Nanobody variants against the aspartate carbamoyltransferase regulatory chain

An arginine, set in a loop between a serine and a lysine, marked one edge of the site on the target, the aspartate carbamoyltransferase regulatory chain. All structures and binding changes here came from prediction, and none was measured.

Target: MKQLKVDAIKDGTVIDHIPAGKAMKVLNILKLKDSDVVMVGVNLASRKFAKKDLIKIENRELSGDEVDRIALIAPDANISIIRNFEVVKKSEVNIPEKLSAIIVCQNHKCITNTEPVTTCFYVEARNPIMVRCHYCEKSFGADEIKIAGIPVLAVN

Starting nanobody: QVQLVESGGGLVQAGGSLRLSCAASGRTISTDHVGWFRQAPGKEREFVAVVYSDGGRTDYAHSVKGRFTISRDNAKNTVYLQMNSLKPEDTAVYYCAVGDADDIVPIFRYWGQGTQVTVSS

Predicted starting complex, target first:
């Protein structure tokens, strides 16, 4: 079996254990600039798990808000912040109990879709994820969740 | 508890050779990524060499390629850095570091305390 050669990172972020096929959704959250140096691995072998995706971003550290959004797509992802070749922060993704302004409600009749009202969701279950809208009280599973506030490049 | 202990440093004249050792305890490193890094006073830590988890692929910093060789001895749970044709610029504290075999991007999570290498002109 031939393995990919991927260089270590001096400064930046590694997002590993992204479910296979989800790397592009994660990239949409990251609001990448044209000047960013990014490597994306798709459908890679794992010794411990099924296939996975990964993202390596040079010279960028993720915000807590970005980590929270990634957790909705890749709840088992590992996020490592690297400075001077050392791990300075290891974040296991953790879905917050309350999600404000992050998820778009899929109920077209919800007040958040007809009025300028900020969305608010509560997590009902984590594996698989289930969220409930505060306003219309409908629940949505992982395949139904759409993330709000993503730039034009991240339309889903 | 994972511990990495570097040894084999010292004072050597330019053109000379040293072999550094990194002995691991608390973890079998035979399939891990294992890297050597160095840091001179007042400088940032720099990459020197790595042996990857995939059964012995290696890579080197441009400044040491052809002079340094990284190798494993899995029976002793040890990784070596053979340093030949040493230059005063190679003077630094050398650190060994280990990353999990399952990390496709090597992420060095365990670090040794370092061993001093001094190359006199």
């Amino acid at each position: 079996m031939k393995q990919l050669k991927v260089d270590a990172i001096k400064d930046g972020t590694v997002i590993d254990h992204i479910p296979a096929g989800k790397a592009m959704k994660v990239l949409n959250i990251l609001k990448l600039k044209d000047s960013d140096v990014v490597m994306v691995g798709v459908n890679l072998a794992s010794r411990k798990f099924a296939k996975k995706d990964l993202i390596k971003i040079e010279n960028r550290e993720l915000s807590g808000d970005e980590v929270d959004r990634i957790a909705l797509i890749a709840p088992d992802a590992n996020i490592s912040i690297i400075r001077n070749f050392e791990v300075v922060k290891k974040s296991e993704v953790n879905i917050p109990e309350k999600l404000s302004a992050i998820i778009v409600c899929q109920n077209h009749k919800c007040i958040t879709n007809t009025e300028p009202v900020t969305t608010c969701f509560y997590v009902e279950a984590r594996n698989p994820i289930m969220v409930r809208c505060h306003y219309c009280e409908k629940s949505f599973g992982a395949d139904e969740i759409k993330i709000a506030g993503i730039p034009v490049l991240a339309v889903n | 508890q994972v511990q990495l202990v570097e040894s084999g440093g010292g004072l050597v004249q330019a053109g000379g050779s040293l072999r550094l050792s990194c002995a691991a305890s608390g973890r079998t490193i035979s399939t891990d990524h294992v890297g050597w890094f160095r840091q001179a006073p007042g400088k940032e830590r720099e990459f020197v060499a790595v042996v990857y988890s995939d059964g012995g692929r290696t890579d080197y910093a441009h400044s040491v390629k052809g002079r340094f060789t990284i190798s494993r001895d899995n029976a002793k749970n040890t990784v070596y850095l053979q340093m030949n044709s040493l230059k005063p610029e190679d003077t630094a504290v050398y650190y060994c570091a280990v990353g999990d075999a399952d990390d496709i991007v090597p992420i060095f999570r365990y670090w040794g305390q370092g061993t001093q290498v001094t190359v006199s002109s």

Numbering is sequential along each chain, not by an antibody scheme. The arginine was target Arg47. The binder's CDR3 reached from there across target Val6, Val14 and Leu54, while its framework rested on target Phe85. Each round tested binder replacements against the incumbent, the best design so far.

The first round made S53V/R57Y/D59N/D103E. In CDR2, Ser53 had grazed target Gln3, Arg57 had packed on target Lys5, and Asp59 had paired with that lysine near target Asp7. Asp103 lay near target Asp16. The complex was predicted to form about as readily, so the incumbent stayed. Tyr57 kept the packing and Asn59 hydrogen-bonded to target Asp7, perhaps offsetting the lost salt bridge.

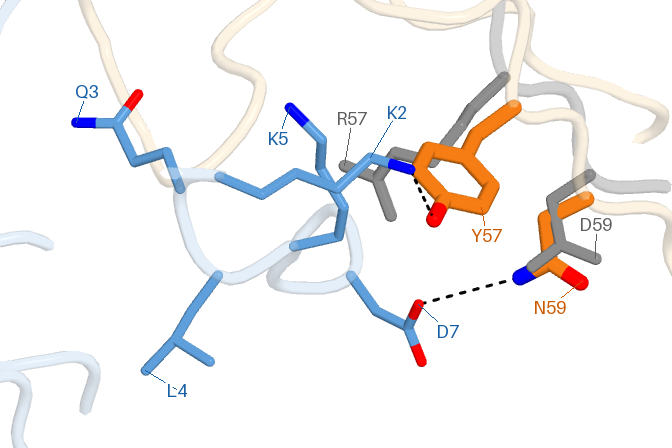
R57Y/D59N near target Lys5 and Asp7, with old side chains gray, new ones orange and target residues blue. Each close-up shows one of several predicted models, with close polar atoms joined by dashes; the text follows the consensus of the predictions, so the two can differ.

Next came T31V/S53R/I107D. Thr31 in CDR1 and Ser53 had brushed target Arg47 and Gln3, respectively, and Ile107 had packed on target Val14. The modelled binder appeared to bind far less tightly, and no reliable pose emerged. Putting a charge against a hydrophobic valine was one plausible cost.

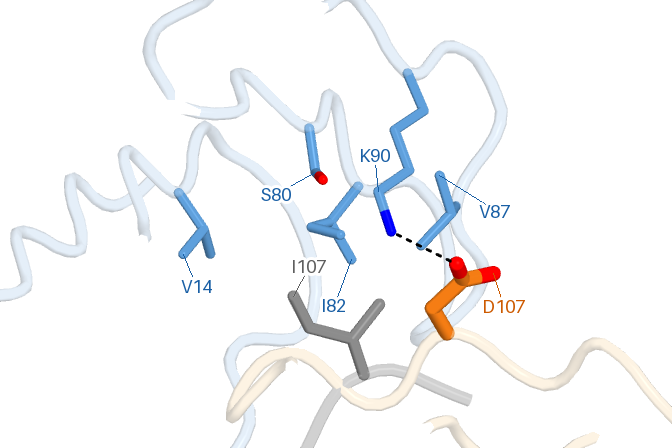
I107D near target Val14, Ile82 and Val87.

D102L/I104V/F108I changed CDR3, where Asp102 had hydrogen-bonded to target Arg47 and Lys52, Ile104 had packed on target Val6, Leu44, Lys52 and Leu54, and Phe108 had grazed target Phe85. Against the incumbent, predicted affinity fell sharply. The placement was uncertain, though leucine could not have reproduced the aspartate's side-chain hydrogen bonding.

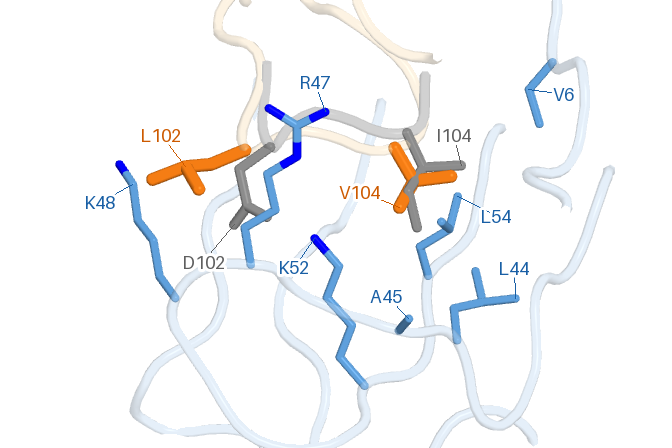
I104V/D102L overlaid on the incumbent's pose, near target Leu44, Arg47 and Leu54.

H33D/I104G/P106L/R109D followed. His33 had no steady contact, Ile104 lay on the hydrophobic patch, Pro106 packed on target Ala8, and Arg109 faced the like charge of target Lys90. Checked in silico, it looked like an upgrade and became the incumbent. Asp109 formed a salt bridge with target Lys90, and Leu106 packed on target Asp7 and Ala8. Gly104 gave up packing, and Asp33 found no partner. Turning repulsion into attraction probably helped, and glycine may have let the loop settle differently.

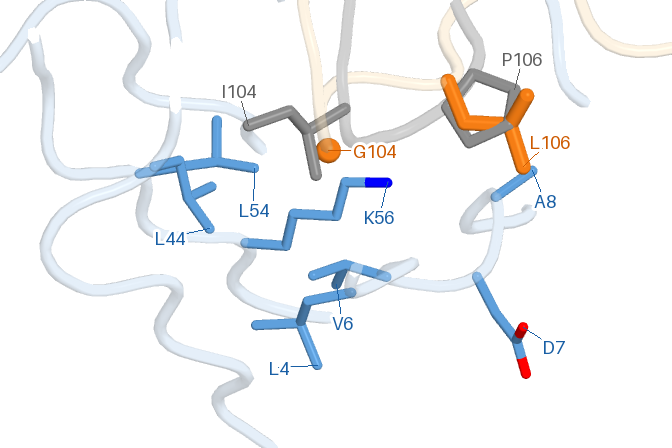
I104G/P106L near target Val6, Asp7, Ala8 and Leu54.

In S53W/A101D/V105P, Ser53 had by then lost steady contact, Ala101 had grazed target Arg47, and the Val105 backbone had hydrogen-bonded to target Lys56. The set seemed favorable to predicted binding and was carried forward. Trp53 packed on target Ala45 and Arg47, Asp101 lightly met target Arg47 and Lys48, and Pro105 kept the backbone bond. Binder Asp102 gained contacts with target His17 and Lys48. Added packing or a stiffer loop could have explained the gain.

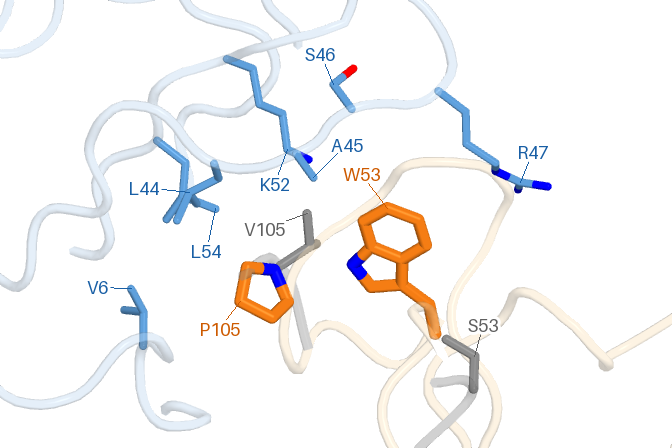
V105P/S53W near target Leu44, Ala45 and Arg47.

L106E/I107F/D109L replaced the residues that met target Ala8, Val14 and Lys90, respectively. The complex was predicted to form far less readily. The binder took a different pose, with Phe107 on target Lys2 and Leu4 and the salt bridge at 109 gone. The original fit had probably depended on at least one of these side chains.

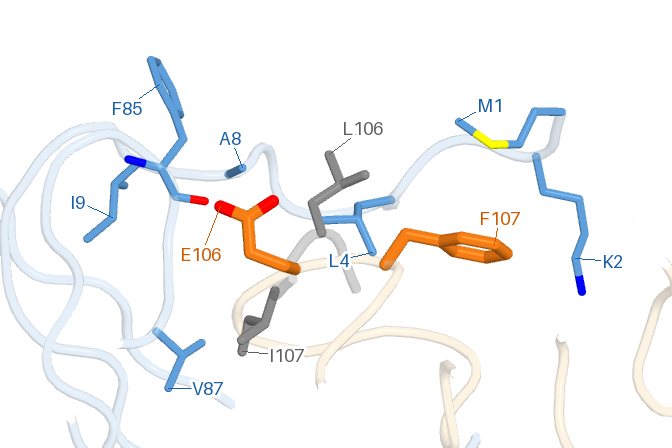
L106E/I107F near target Lys2, Leu4 and Phe85.

D32T/P105L altered Asp32, which had skimmed target Arg47, and Pro105, bonded through its backbone to target Lys56. The modelled binder appeared to bind about as tightly, and the incumbent stood. Thr32 had no steady contact, while Leu105 kept the bond and packed on target Leu44, suggesting that proline was not essential.

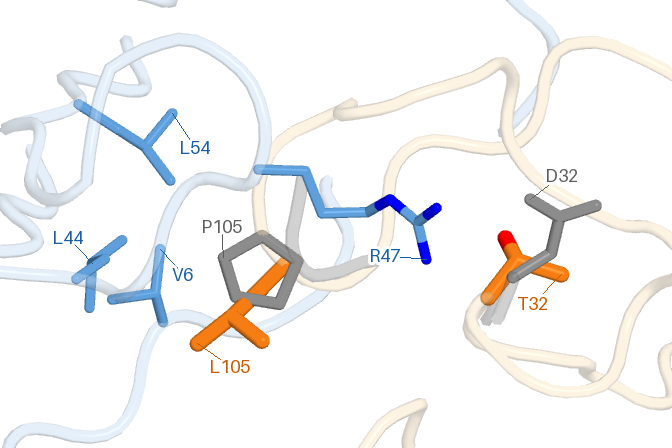
P105L/D32T near target Leu44 and Arg47.

G104I/D109I removed the glycine, whose backbone had bonded to target Asp16 and Lys52, and the aspartate paired with target Lys90. Predicted affinity dropped far below baseline. Ile104 packed on target Val14 and Asp16, and Ile109 on target Val87, but binder Asp102 lost its backbone bond to target His17. Hydrophobic contact apparently could not make up for the lost polar bonds.

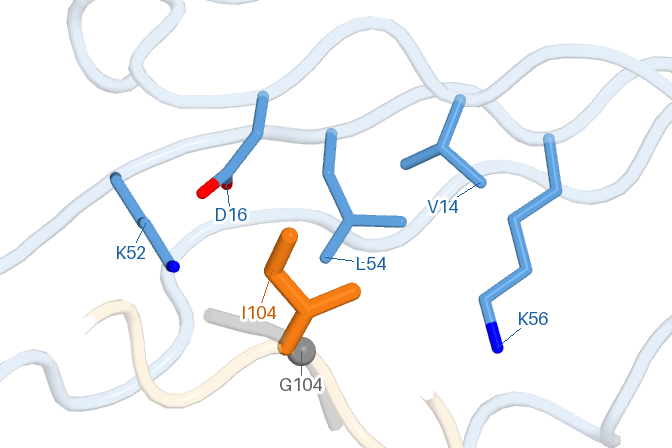
G104I near target Val14, Asp16 and Lys52.

The next round tried Y52D/D102Y/P105V/D109T. Tyr52 had grazed target Lys5, Asp102 had hydrogen-bonded to target His17, Ser46, Arg47 and Lys52, and Pro105 and Asp109 had held target Lys56 and Lys90. In silico it looked like a severe downgrade, without a dependable pose. Valine had served at 105 earlier, so the lost aspartates were likelier causes.

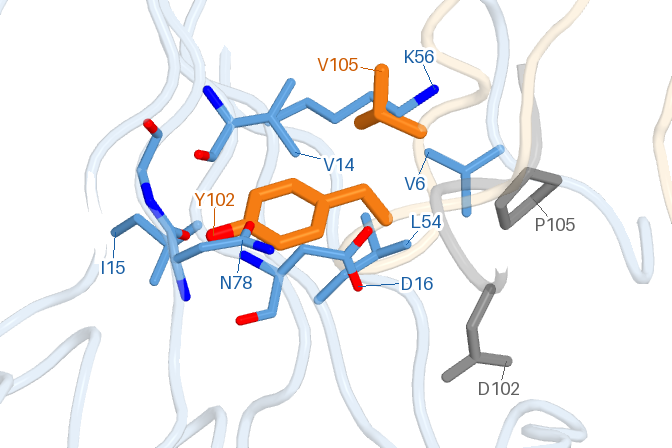
D102Y/P105V overlaid on the incumbent's pose, near target Val14, Asp16 and Lys56.

With T31G/D103E/F108I, the old contacts were a hydrogen bond from Thr31 to target Arg47, a salt bridge from Asp103 to target Lys90, and backbone pairing of Phe108 with target Val87. The set seemed highly unfavorable to predicted binding and could not be placed confidently. Glu103 had appeared in an earlier neutral variant, which cast more suspicion on the other replacements.

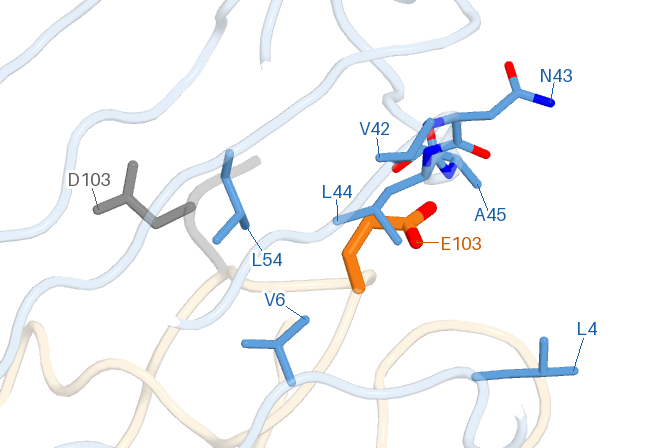
D103E overlaid on the incumbent's pose, near target Val6, Leu44 and Leu54.

T31V/Y52L/D59R/F108I again changed the partners of target Arg47 and Val87, along with Tyr52 beside target Lys5 and Asp59, paired with it. The complex was predicted to form far less readily, with no trustworthy pose. Arg59 may have repelled the lysine. Every variant carrying Ile108 had fared badly, though that replacement was never tested alone.

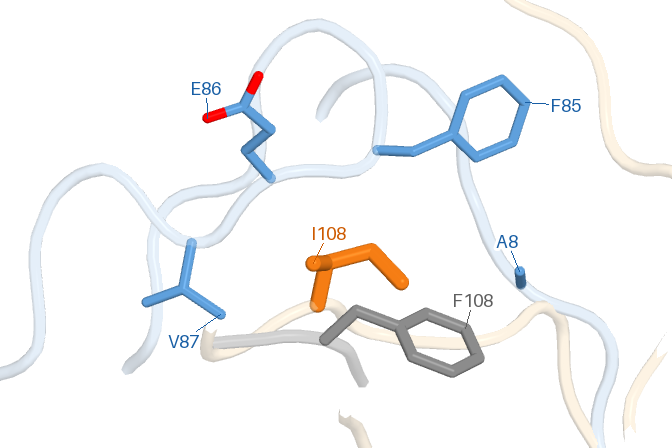
F108I overlaid on the incumbent's pose, near target Phe85 and Val87.

D102L/D103T changed the aspartate nestled by target His17 and Ser46 and its neighbor, which lay between target Asp16 and Lys90. The modelled binder appeared to bind much less tightly. Leu102 kept only a backbone bond to target His17, and Thr103 made glancing contacts. The collapse of the network around 102 was the likely cause.

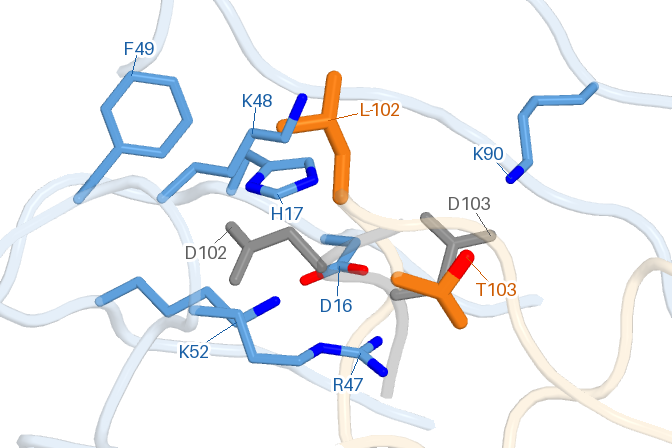
D102L/D103T near target Asp16, His17 and Arg47.

W53D/D103A replaced the tryptophan lying on target Ala45 and Arg47 and the aspartate near target Asp16 and Lys90. Predicted affinity rose above baseline, and this became the incumbent. Asp53 paired with target Lys2, binder Asp32 gained a salt bridge to target Arg47, and Ala103 only skimmed the surface. These pairings and relief from repulsion by target Asp16 probably outweighed the lost packing and salt bridge.

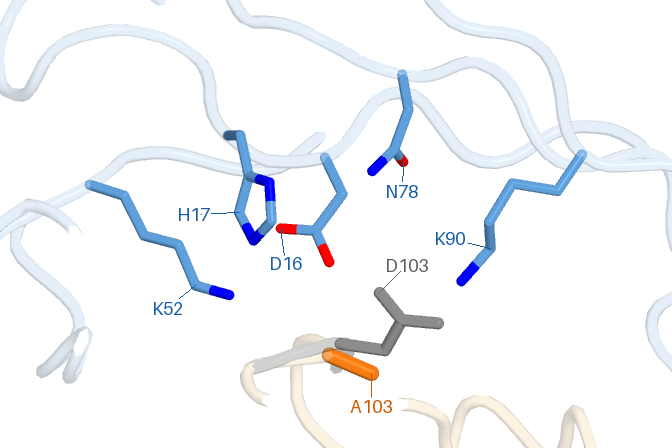
D103A near target Asp16, Lys52 and Lys90.

D102E/A103G/D109R changed the hydrogen-bonding Asp102, the lightly engaged Ala103 and the partner of target Lys90. Checked in silico, it looked like a steep downgrade, and its pose was unresolved. Glutamate kept the charge but may have been too long, while arginine would again have faced a lysine.

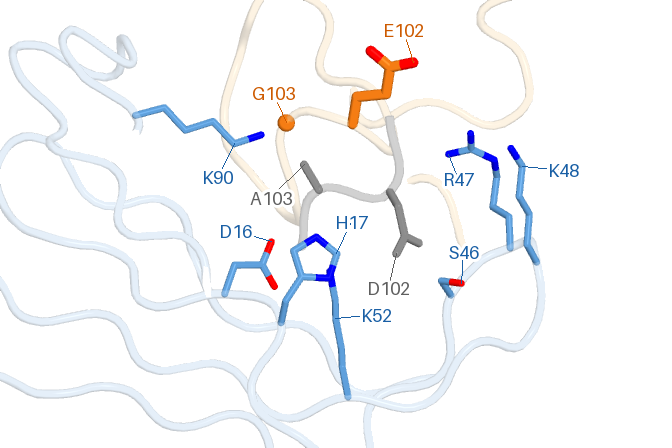
D102E/A103G near target His17, Ser46 and Arg47.

In D33Y/D102T/G104N, Asp33 had lacked steady contact, Asp102 had held its network, and the Gly104 backbone had bonded to target Asp16. The set seemed strongly unfavorable to predicted binding, with no convincing pose. Threonine lacked the carboxylate, and asparagine may have crowded the loop.

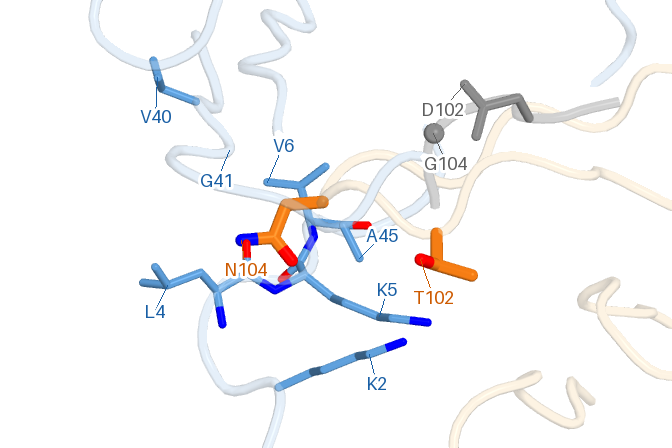
D102T/G104N overlaid on the incumbent's pose, near target Leu4, Val6 and Ala45.

D53L/D101Y/P105K/I107V replaced the aspartates paired with target Lys2 and Arg47 and the residues packed on target Leu44 and Val14. The complex was predicted to form far less readily and had no settled pose. Removing acids and adding a lysine probably suited this basic surface poorly.

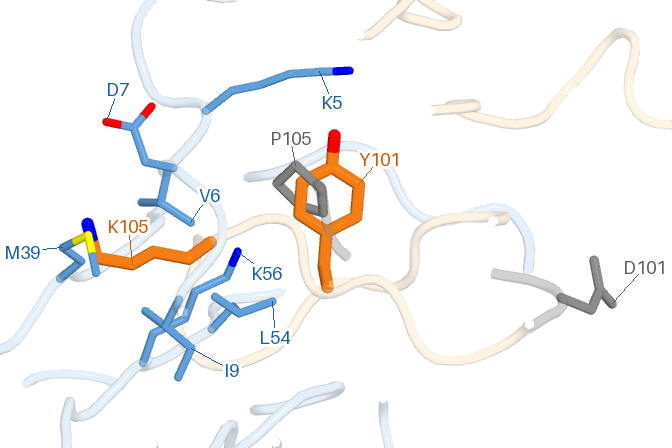
D101Y/P105K overlaid on the incumbent's pose, near target Val6, Leu54 and Lys56.

T31W/Y52H/D100L changed Thr31, which had grazed target Arg47, Tyr52, packed on target Lys5, and Asp100, just within reach of target Lys90. The modelled binder appeared to bind far less tightly. Trp31 packed on the arginine, but His52 and Leu100 had no steady contacts, and binder Asp102 lost hydrogen bonds to target His17 and Lys48. The bulky tryptophan may have disturbed that network.

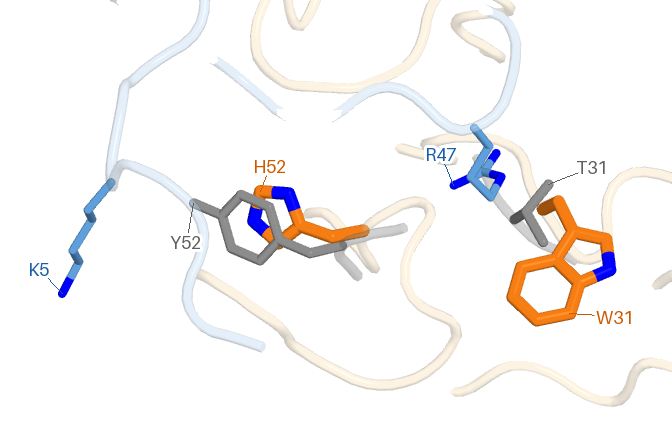
T31W/Y52H near target Lys5 and Arg47.

Y52W/G104R/I107V altered the residues meeting target Lys5, Asp16 and Val14, respectively. Predicted affinity fell far below the incumbent's, and no pose was reliable. Arginine may not have fitted where glycine had, though the contacts could not establish a cause.

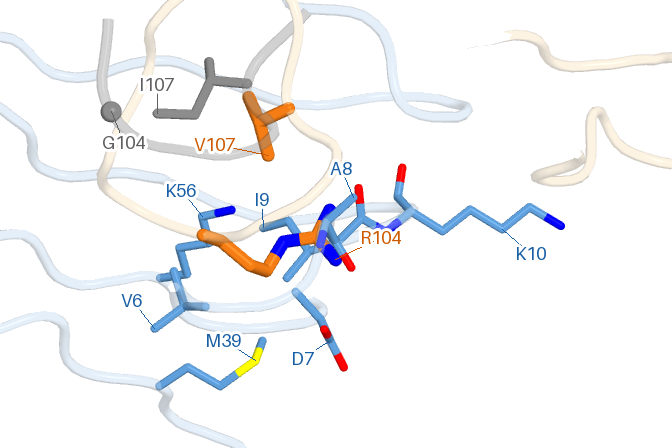
G104R/I107V overlaid on the incumbent's pose, near target Val6, Ala8 and Lys56.

The best design overall was the W53D/D103A incumbent, which differed from the start by H33D/S53D/A101D/D103A/I104G/V105P/P106L/R109D. Its predicted binding was far better than the starting nanobody's, and its modelled interface was confident.

Final nanobody: QVQLVESGGGLVQAGGSLRLSCAASGRTISTDDVGWFRQAPGKEREFVAVVYDDGGRTDYAHSVKGRFTISRDNAKNTVYLQMNSLKPEDTAVYYCAVGDDDAGPLIFDYWGQGTQVTVSS

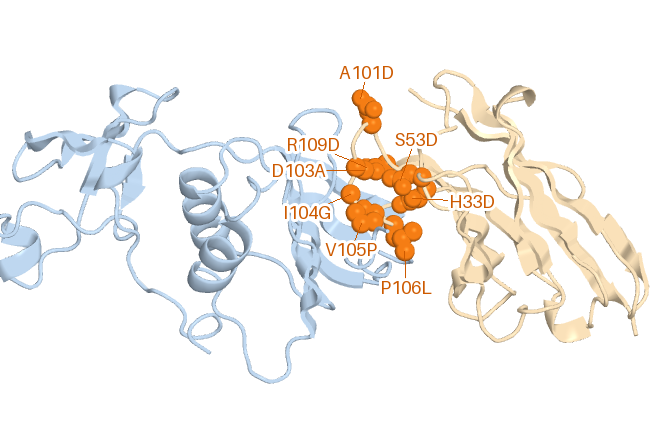
The final complex, with the target pale blue, the binder pale orange and side chains that differ from the start as orange spheres.

No replacement was tested alone, so the preferences remained inferences. The predictions favored a binder that met the target's basic residues with acids: Asp32 and Asp101 at target Arg47, Asp53 at target Lys2, and Asp109 at target Lys90. Binder Asp102 looked central, hydrogen-bonding to target His17, Ser46 and the neighboring backbone. Every variant that replaced it, even with glutamate, was predicted to be far worse.

Further along CDR3, they favored alanine at 103 and glycine at 104 beside target Asp16, then proline or leucine at 105 on target Leu44. Binder Leu106, Ile107 and Phe108 met target Ala8, Val14 and Val87, respectively, with backbone bonds from 105, 106 and 108 helping to hold the loop. Binder Tyr52 lay on target Lys5. In the untested framework, Phe37 and Trp111 covered target Phe85, while Glu44 and Arg45 paired with target Lys10 and Glu86.

The predictions argued against new positive charges facing the target's lysines, against restoring a side chain at 104, and against trading the aspartates at 102 and 109 for hydrophobic residues. Variants that changed binder Thr31, Tyr52, Ile107 or Phe108 also fared consistently poorly.